User: The target is a bacterial DUF2007 domain-containing protein.

Target sequence: MIEVFSTYSPGDIAVIKSVLDGEGLPYFFSGENISLMIAAGAYARLLVPDDQAGRVRDILQEMGFLKK

Starting minibinder sequence: SRKEVARMLIMLKDFSKAVQAILAGGPDRDTLEKLRKTSKRVIRRASEVLKKYNDKEIKKYIKLLKKLLAEIEERLAN

The predicted pose of the binder on its target:
Amino acid sequence: MIEVFSTYSPGDIAVIKSVLDGEGLPYFFSGENISLMIAAGAYARLLVPDDQAGRVRDILQEMGFLKK
Amino acid sequence: SRKEVARMLIMLKDFSKAVQAILAGGPDRDTLEKLRKTSKRVIRRASEVLKKYNDKEIKKYIKLLKKLLAEIEERLAN
Repeated sequence: MIEVFSTYSPGDIAVIKSVLDGEGLPYFFSGENISLMIAAGAYARLLVPDDQAGRVRDILQEMGFLKK
Repeated sequence: SRKEVARMLIMLKDFSKAVQAILAGGPDRDTLEKLRKTSKRVIRRASEVLKKYNDKEIKKYIKLLKKLLAEIEERLAN
């Protein structure tokens, strides 16, 4: 799996999870513990299988989470 | 398939809940732009499933999301 996105925002995590679940795409958010993110300012990292990374990046770009 | 309808309903429920929670928190313009773009995508995807299966709950969520999108766009116009 490779990292395609990272965020401090629980709102970003919730939005992205809902969309990727709806597309039936495999993903994993590493470090998404909300208490840790608030207390430590830690990033949550979005990991996806290598063969799905292009499609996930395209979706994230369309949603405005990734820039060109 | 019916799995496609069930998956879409889960997405619509989770997404609409996330949008409402974010809007209640006073989001900045970057967040509003992300919500606008994502809402448009979700409405489009749900509309495609609605054409295939004509599910009444999907129709209700599309109506809700269009209302939320209008609120997002109103805040962005400000």

All structures and binding outcomes here come from computation, not from measurement.

The first round mutates the binder with R44->K. What happens?

Expert: The mutation is predicted to be deleterious. R44, in the binder's second helix, forms a salt bridge with the target's E62, whereas K44 makes no steady contact. The binder's M11 also loses touch with the target's S18. Lysine keeps the charge, so arginine's longer reach and broader charged tip probably matter. The starting design remains the reference, the best design so far.

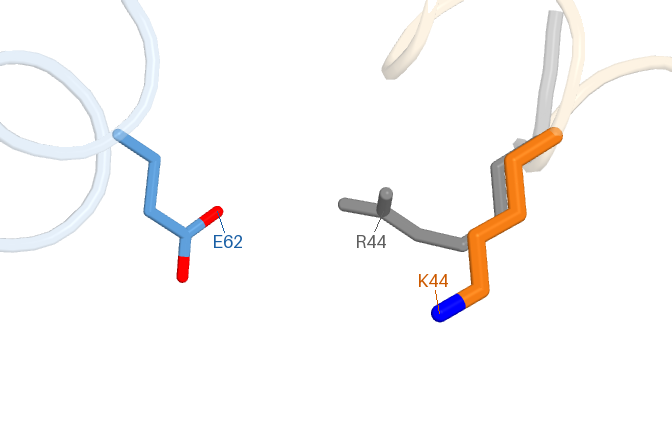
R44->K is shown beside the target's E62, with the old side chain gray, the new one orange and target residues blue. Each close-up shows one of several predicted models, with close polar atoms joined by dashes; some don't hold up in repeat predictions, and the text doesn't count them.

User: What about K34->Y, in the same helix?

Expert: The predicted effect is strongly negative. The binder's K34 rests against G64 and F65 in a target loop, and with tyrosine the model finds no reliable binding arrangement. A rigid ring may fit poorly where a slim, flexible chain can adapt. K34 stays.

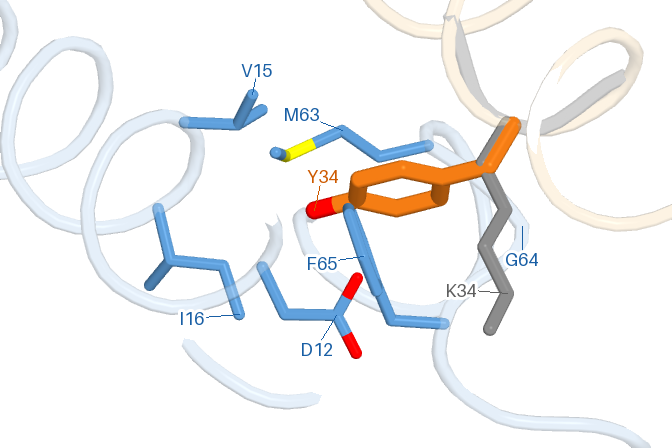
K34->Y is overlaid on the reference pose, near the target's V15, M63, G64 and F65.

User: How does S39->A do?

Expert: It is predicted to be beneficial, and this variant becomes the reference. Neither serine nor alanine at this second-helix position holds a contact with the target, and the binder's M11 stops packing against the target's S18, so contacts do not explain the gain. Alanine favors helices more than serine does and may steady the binder's fold.

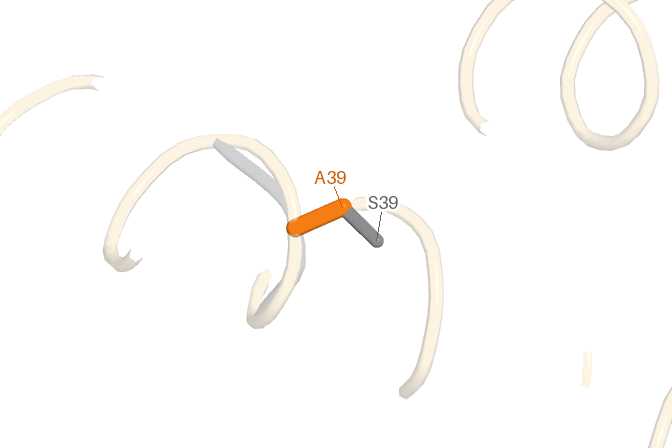
S39->A is shown with no target residue near enough to draw.

User: What does F15->A do in the binder's first helix?

Expert: This one is predicted to be highly deleterious. The binder's F15 lies against V15 on a target helix, and the alanine variant has no convincing docked position. A methyl group probably covers too little of that hydrophobic spot and offers no polar interaction in exchange. The reference keeps F15.

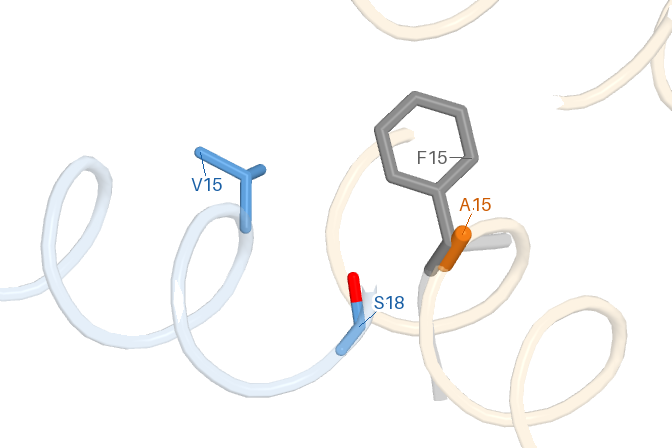
F15->A is shown with the target's V15 and S18.

User: And R7->K, earlier in that helix?

Expert: A large negative effect is predicted, so R7 stays. The binder's arginine packs against the target's G22, while lysine only grazes G22 and G24. Glycine leaves the target backbone exposed, and arginine's flat guanidinium group may cover it better than lysine's small tip.

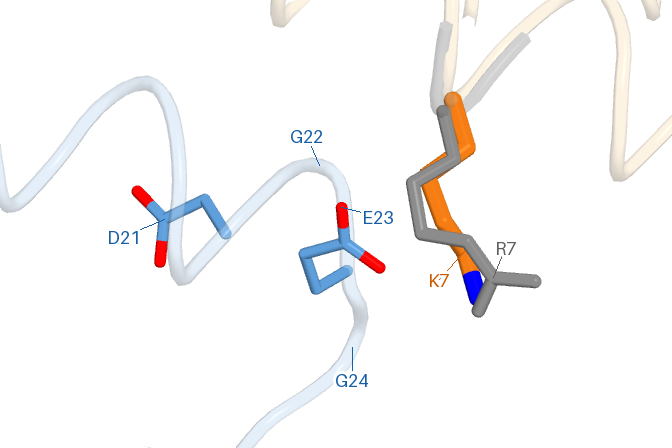
R7->K is shown with the target's D21, G22, E23 and G24.

User: What comes of R45->Y?

Expert: It is predicted to be strongly deleterious. R45, on the binder's second helix, forms a salt bridge with the target's E23. With tyrosine, the complex cannot be modelled with confidence. An uncharged ring cannot replace that ion pair, which is the likely problem. The reference is unchanged.

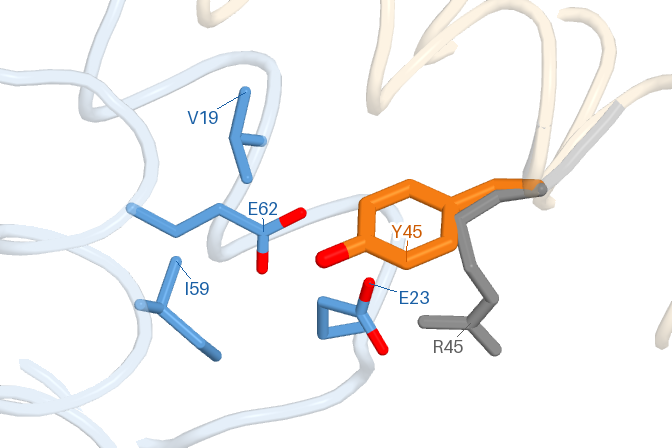
R45->Y is overlaid on the reference pose, with the target's V19, E23, I59 and E62.

User: How about R41->K, one helical turn back?

Expert: The predicted effect is large and negative. The binder's R41 forms salt bridges with the target's E23 and E62 while packing against I59 and E62. The lysine variant yields no trustworthy pose. Charge alone seems insufficient, perhaps because a guanidinium group can span both acids more easily than a single amino group can. R41 is kept.

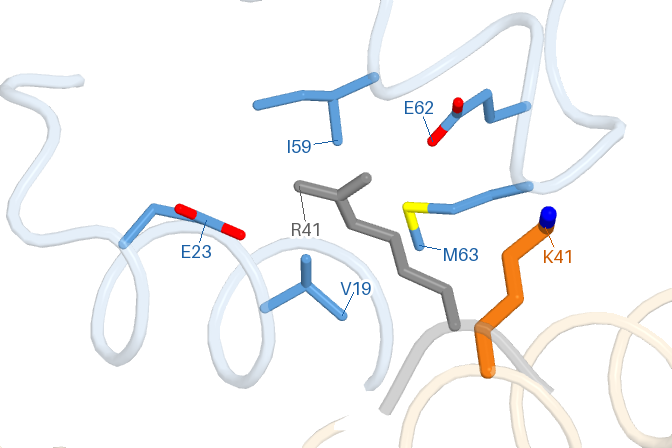
R41->K is shown among the target's V19, E23, I59, E62 and M63.

User: Back at binder position 7, what does R7->Q give?

Expert: The mutation is predicted to be very deleterious and is dropped. Arginine's packing against the target's G22 gives way to faint contact with D21, G22 and G24. Lysine keeps the charge and glutamine keeps a flat polar end, yet both fare badly, suggesting that the site needs arginine's combination of length, shape and charge.

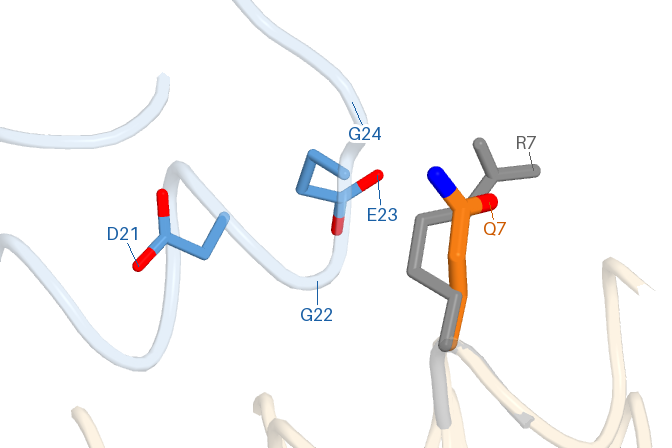
R7->Q is shown with the target's D21, G22, E23 and G24.

User: What is the result of M11->L?

Expert: Its predicted effect is sharply negative. In the reference, M11 on the binder's first helix sits against the target's V19 and G22. With leucine, no dependable complex emerges. Both side chains are hydrophobic, but branched leucine may be unable to settle along the target helix as flexible methionine does. M11 remains.

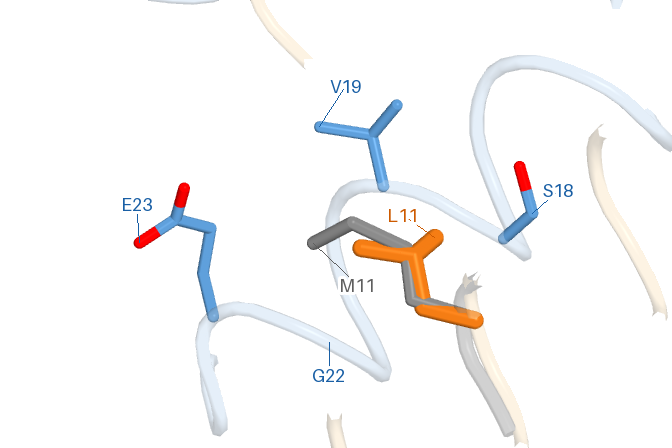
M11->L is overlaid on the reference pose, beside the target's S18, V19, G22 and E23.

User: What happens with F15->T?

Expert: It is predicted to be neutral, so the reference keeps F15. Packing against the target's V15 disappears, but the binder's T15 hydrogen-bonds with the target's S18, including through the backbone. The binder's M11 also gains a backbone hydrogen bond with that serine. These polar interactions appear to make up for the lost ring, something alanine's side chain cannot do.

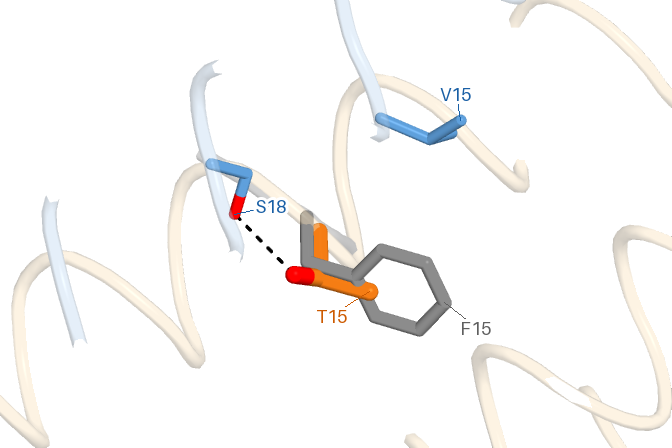
F15->T is shown with the target's V15 and S18.

User: And A18->G in the binder?

Expert: That is predicted to be severely deleterious. A18, in the binder's first helix, packs against the target's A14, and the glycine variant cannot be placed reliably. Losing the methyl group removes a close hydrophobic contact and may also loosen the helix; this round cannot separate those explanations. A18 stays.

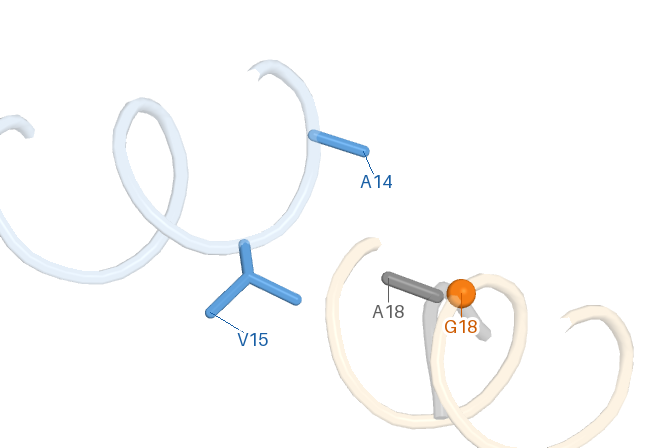
A18->G is shown facing the target's A14 and V15.

User: How does M11->Q fare?

Expert: The prediction is a strongly negative effect. The binder's M11 packs against the target's V19 and G22, while glutamine leaves the binding arrangement unresolved. Glutamine is similar in length but polar. Taken with leucine, this suggests the position needs a chain that is both unbranched and hydrophobic, and methionine is retained.

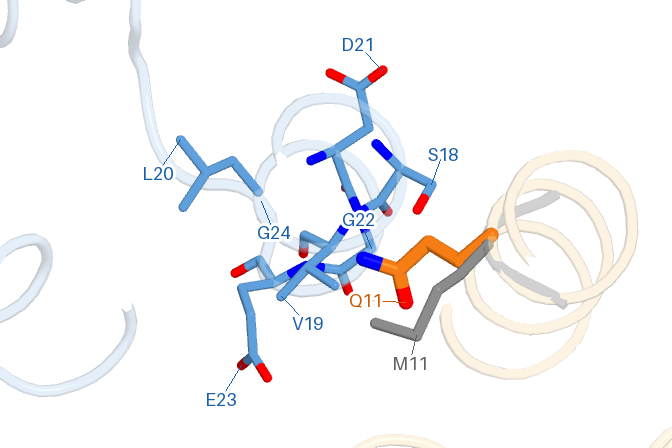
M11->Q is overlaid on the reference pose, along target residues S18 through G24.

User: What about R41->G?

Expert: It is predicted to be highly deleterious, and no credible pose is found. Glycine has no side chain to replace the binder arginine's salt bridges with the target's E23 and E62 or its packing against I59. It may weaken the helix too, but since lysine also does badly, arginine's particular contacts look like the main requirement. The reference stands.

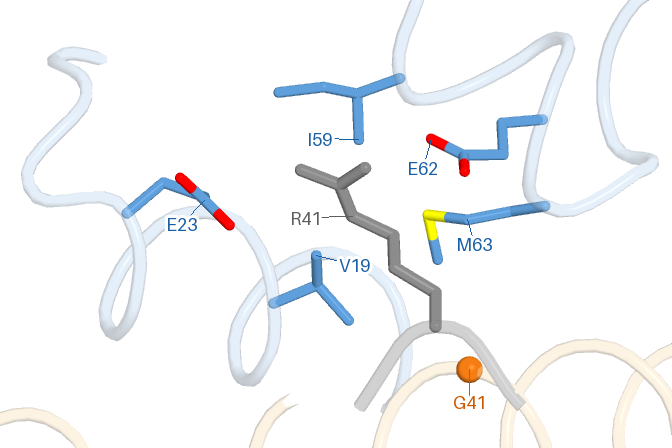
R41->G is shown with the target's V19, E23, I59, E62 and M63.

User: What does F15->Y do?

Expert: The predicted effect is very negative. Where the binder's F15 packs against the target's V15, the tyrosine variant gives no reliable fit. Its added hydroxyl may be crowded or buried without a partner. Threonine's hydroxyl is tolerated, but it sits much closer to the backbone, where it can apparently reach the target's S18. F15 stays.

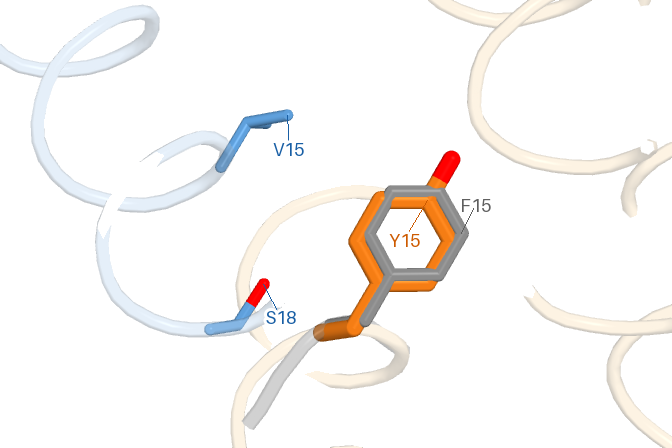
F15->Y is shown with the target's V15 and S18.

User: How does R45->E turn out?

Expert: This mutation is predicted to be strongly deleterious and is set aside. The binder's R45 pairs with the target's E23, and with glutamate the docking becomes uncertain. One acid facing another would be expected to repel. Tyrosine and glutamate both remove the positive charge, which points to the salt bridge as the important feature.

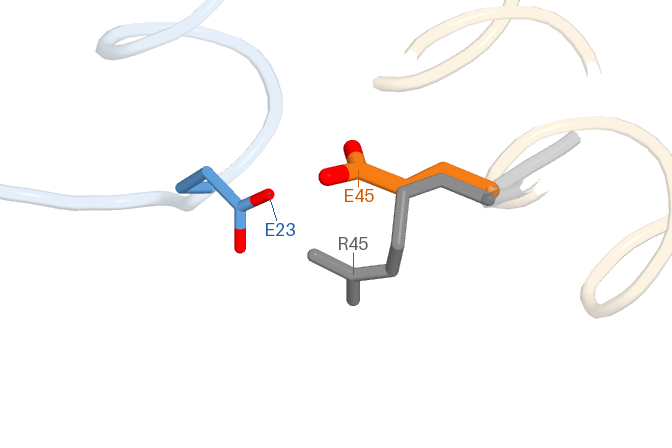
R45->E is shown opposite the target's E23.

User: What about M8->I?

Expert: The predicted effect is positive, and I8 joins A39 in the reference. M8, in the binder's first helix, has no lasting contact with the target, while I8 just brushes the target's G22. The binder's M11 also regains its packing against the target's S18. The direct contact is faint, so isoleucine may help mostly by adjusting how this helix sits.

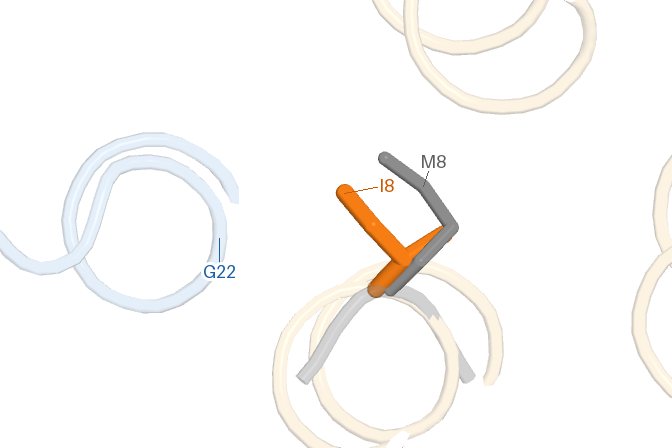
M8->I is shown near the target's G22.

User: And T38->S?

Expert: It is predicted to be beneficial and is carried forward. T38, in the binder's second helix, packs against the target's V15 and M63, whereas S38 touches only M63. Losing a contact does not itself explain an improvement. Removing threonine's methyl group may relieve crowding and let the neighboring side chains settle.

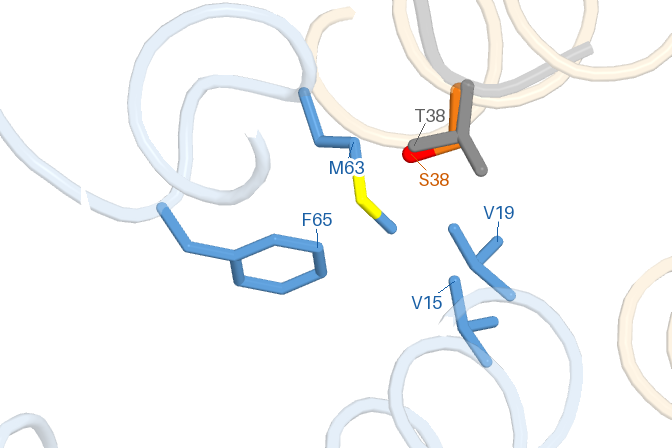
T38->S is shown with the target's V15, V19, M63 and F65.

User: Which design is best overall, and what does this target want from a binder?

Expert: The best design combines M8->I, T38->S and S39->A. It is predicted to bind far better than the starting design, with a confidently modelled interface.

Final sequence: SRKEVARILIMLKDFSKAVQAILAGGPDRDTLEKLRKSAKRVIRRASEVLKKYNDKEIKKYIKLLKKLLAEIEERLAN

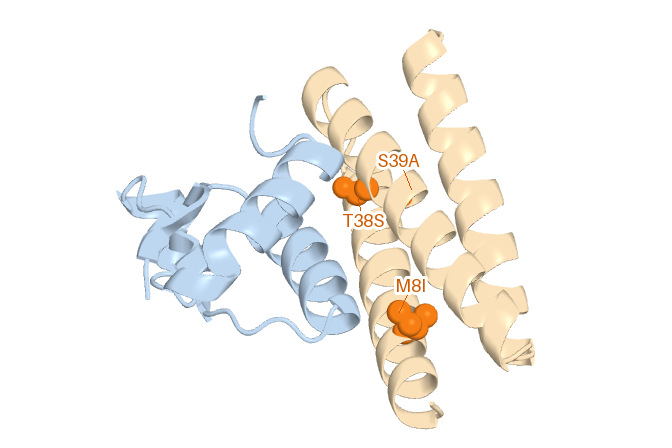
The final complex has the target in pale blue, the binder in pale orange and the side chains changed by M8->I, T38->S and S39->A as orange spheres.

The predictions favor arginines on the binder's second helix facing the target's acids: R41 between E23 and E62, R44 at E62 and R45 at E23. R41 also packs against the target's I59 and M63 in the final model, and is tolerated near its like-charged R55. Beside these, the predictions favor a small serine at binder position 38 against the target's M63, and flexible K34 against its G64 and F65.

On the first helix, they favor R7 over the target's G22, unbranched hydrophobic M11 along its S18, V19 and G22, and A18 against its A14. Binder position 15 accepts either phenylalanine packing against the target's V15 or threonine hydrogen-bonding with its S18. The binder's I8 and A39 help despite little or no direct contact.

The predictions argue against replacing the binder's arginines, even with lysine at 7, 41 or 44, and against removing or reversing the charge at 45. They also disfavor tyrosine at 15 or 34, leucine or glutamine at 11, alanine at 15 and glycine at 18.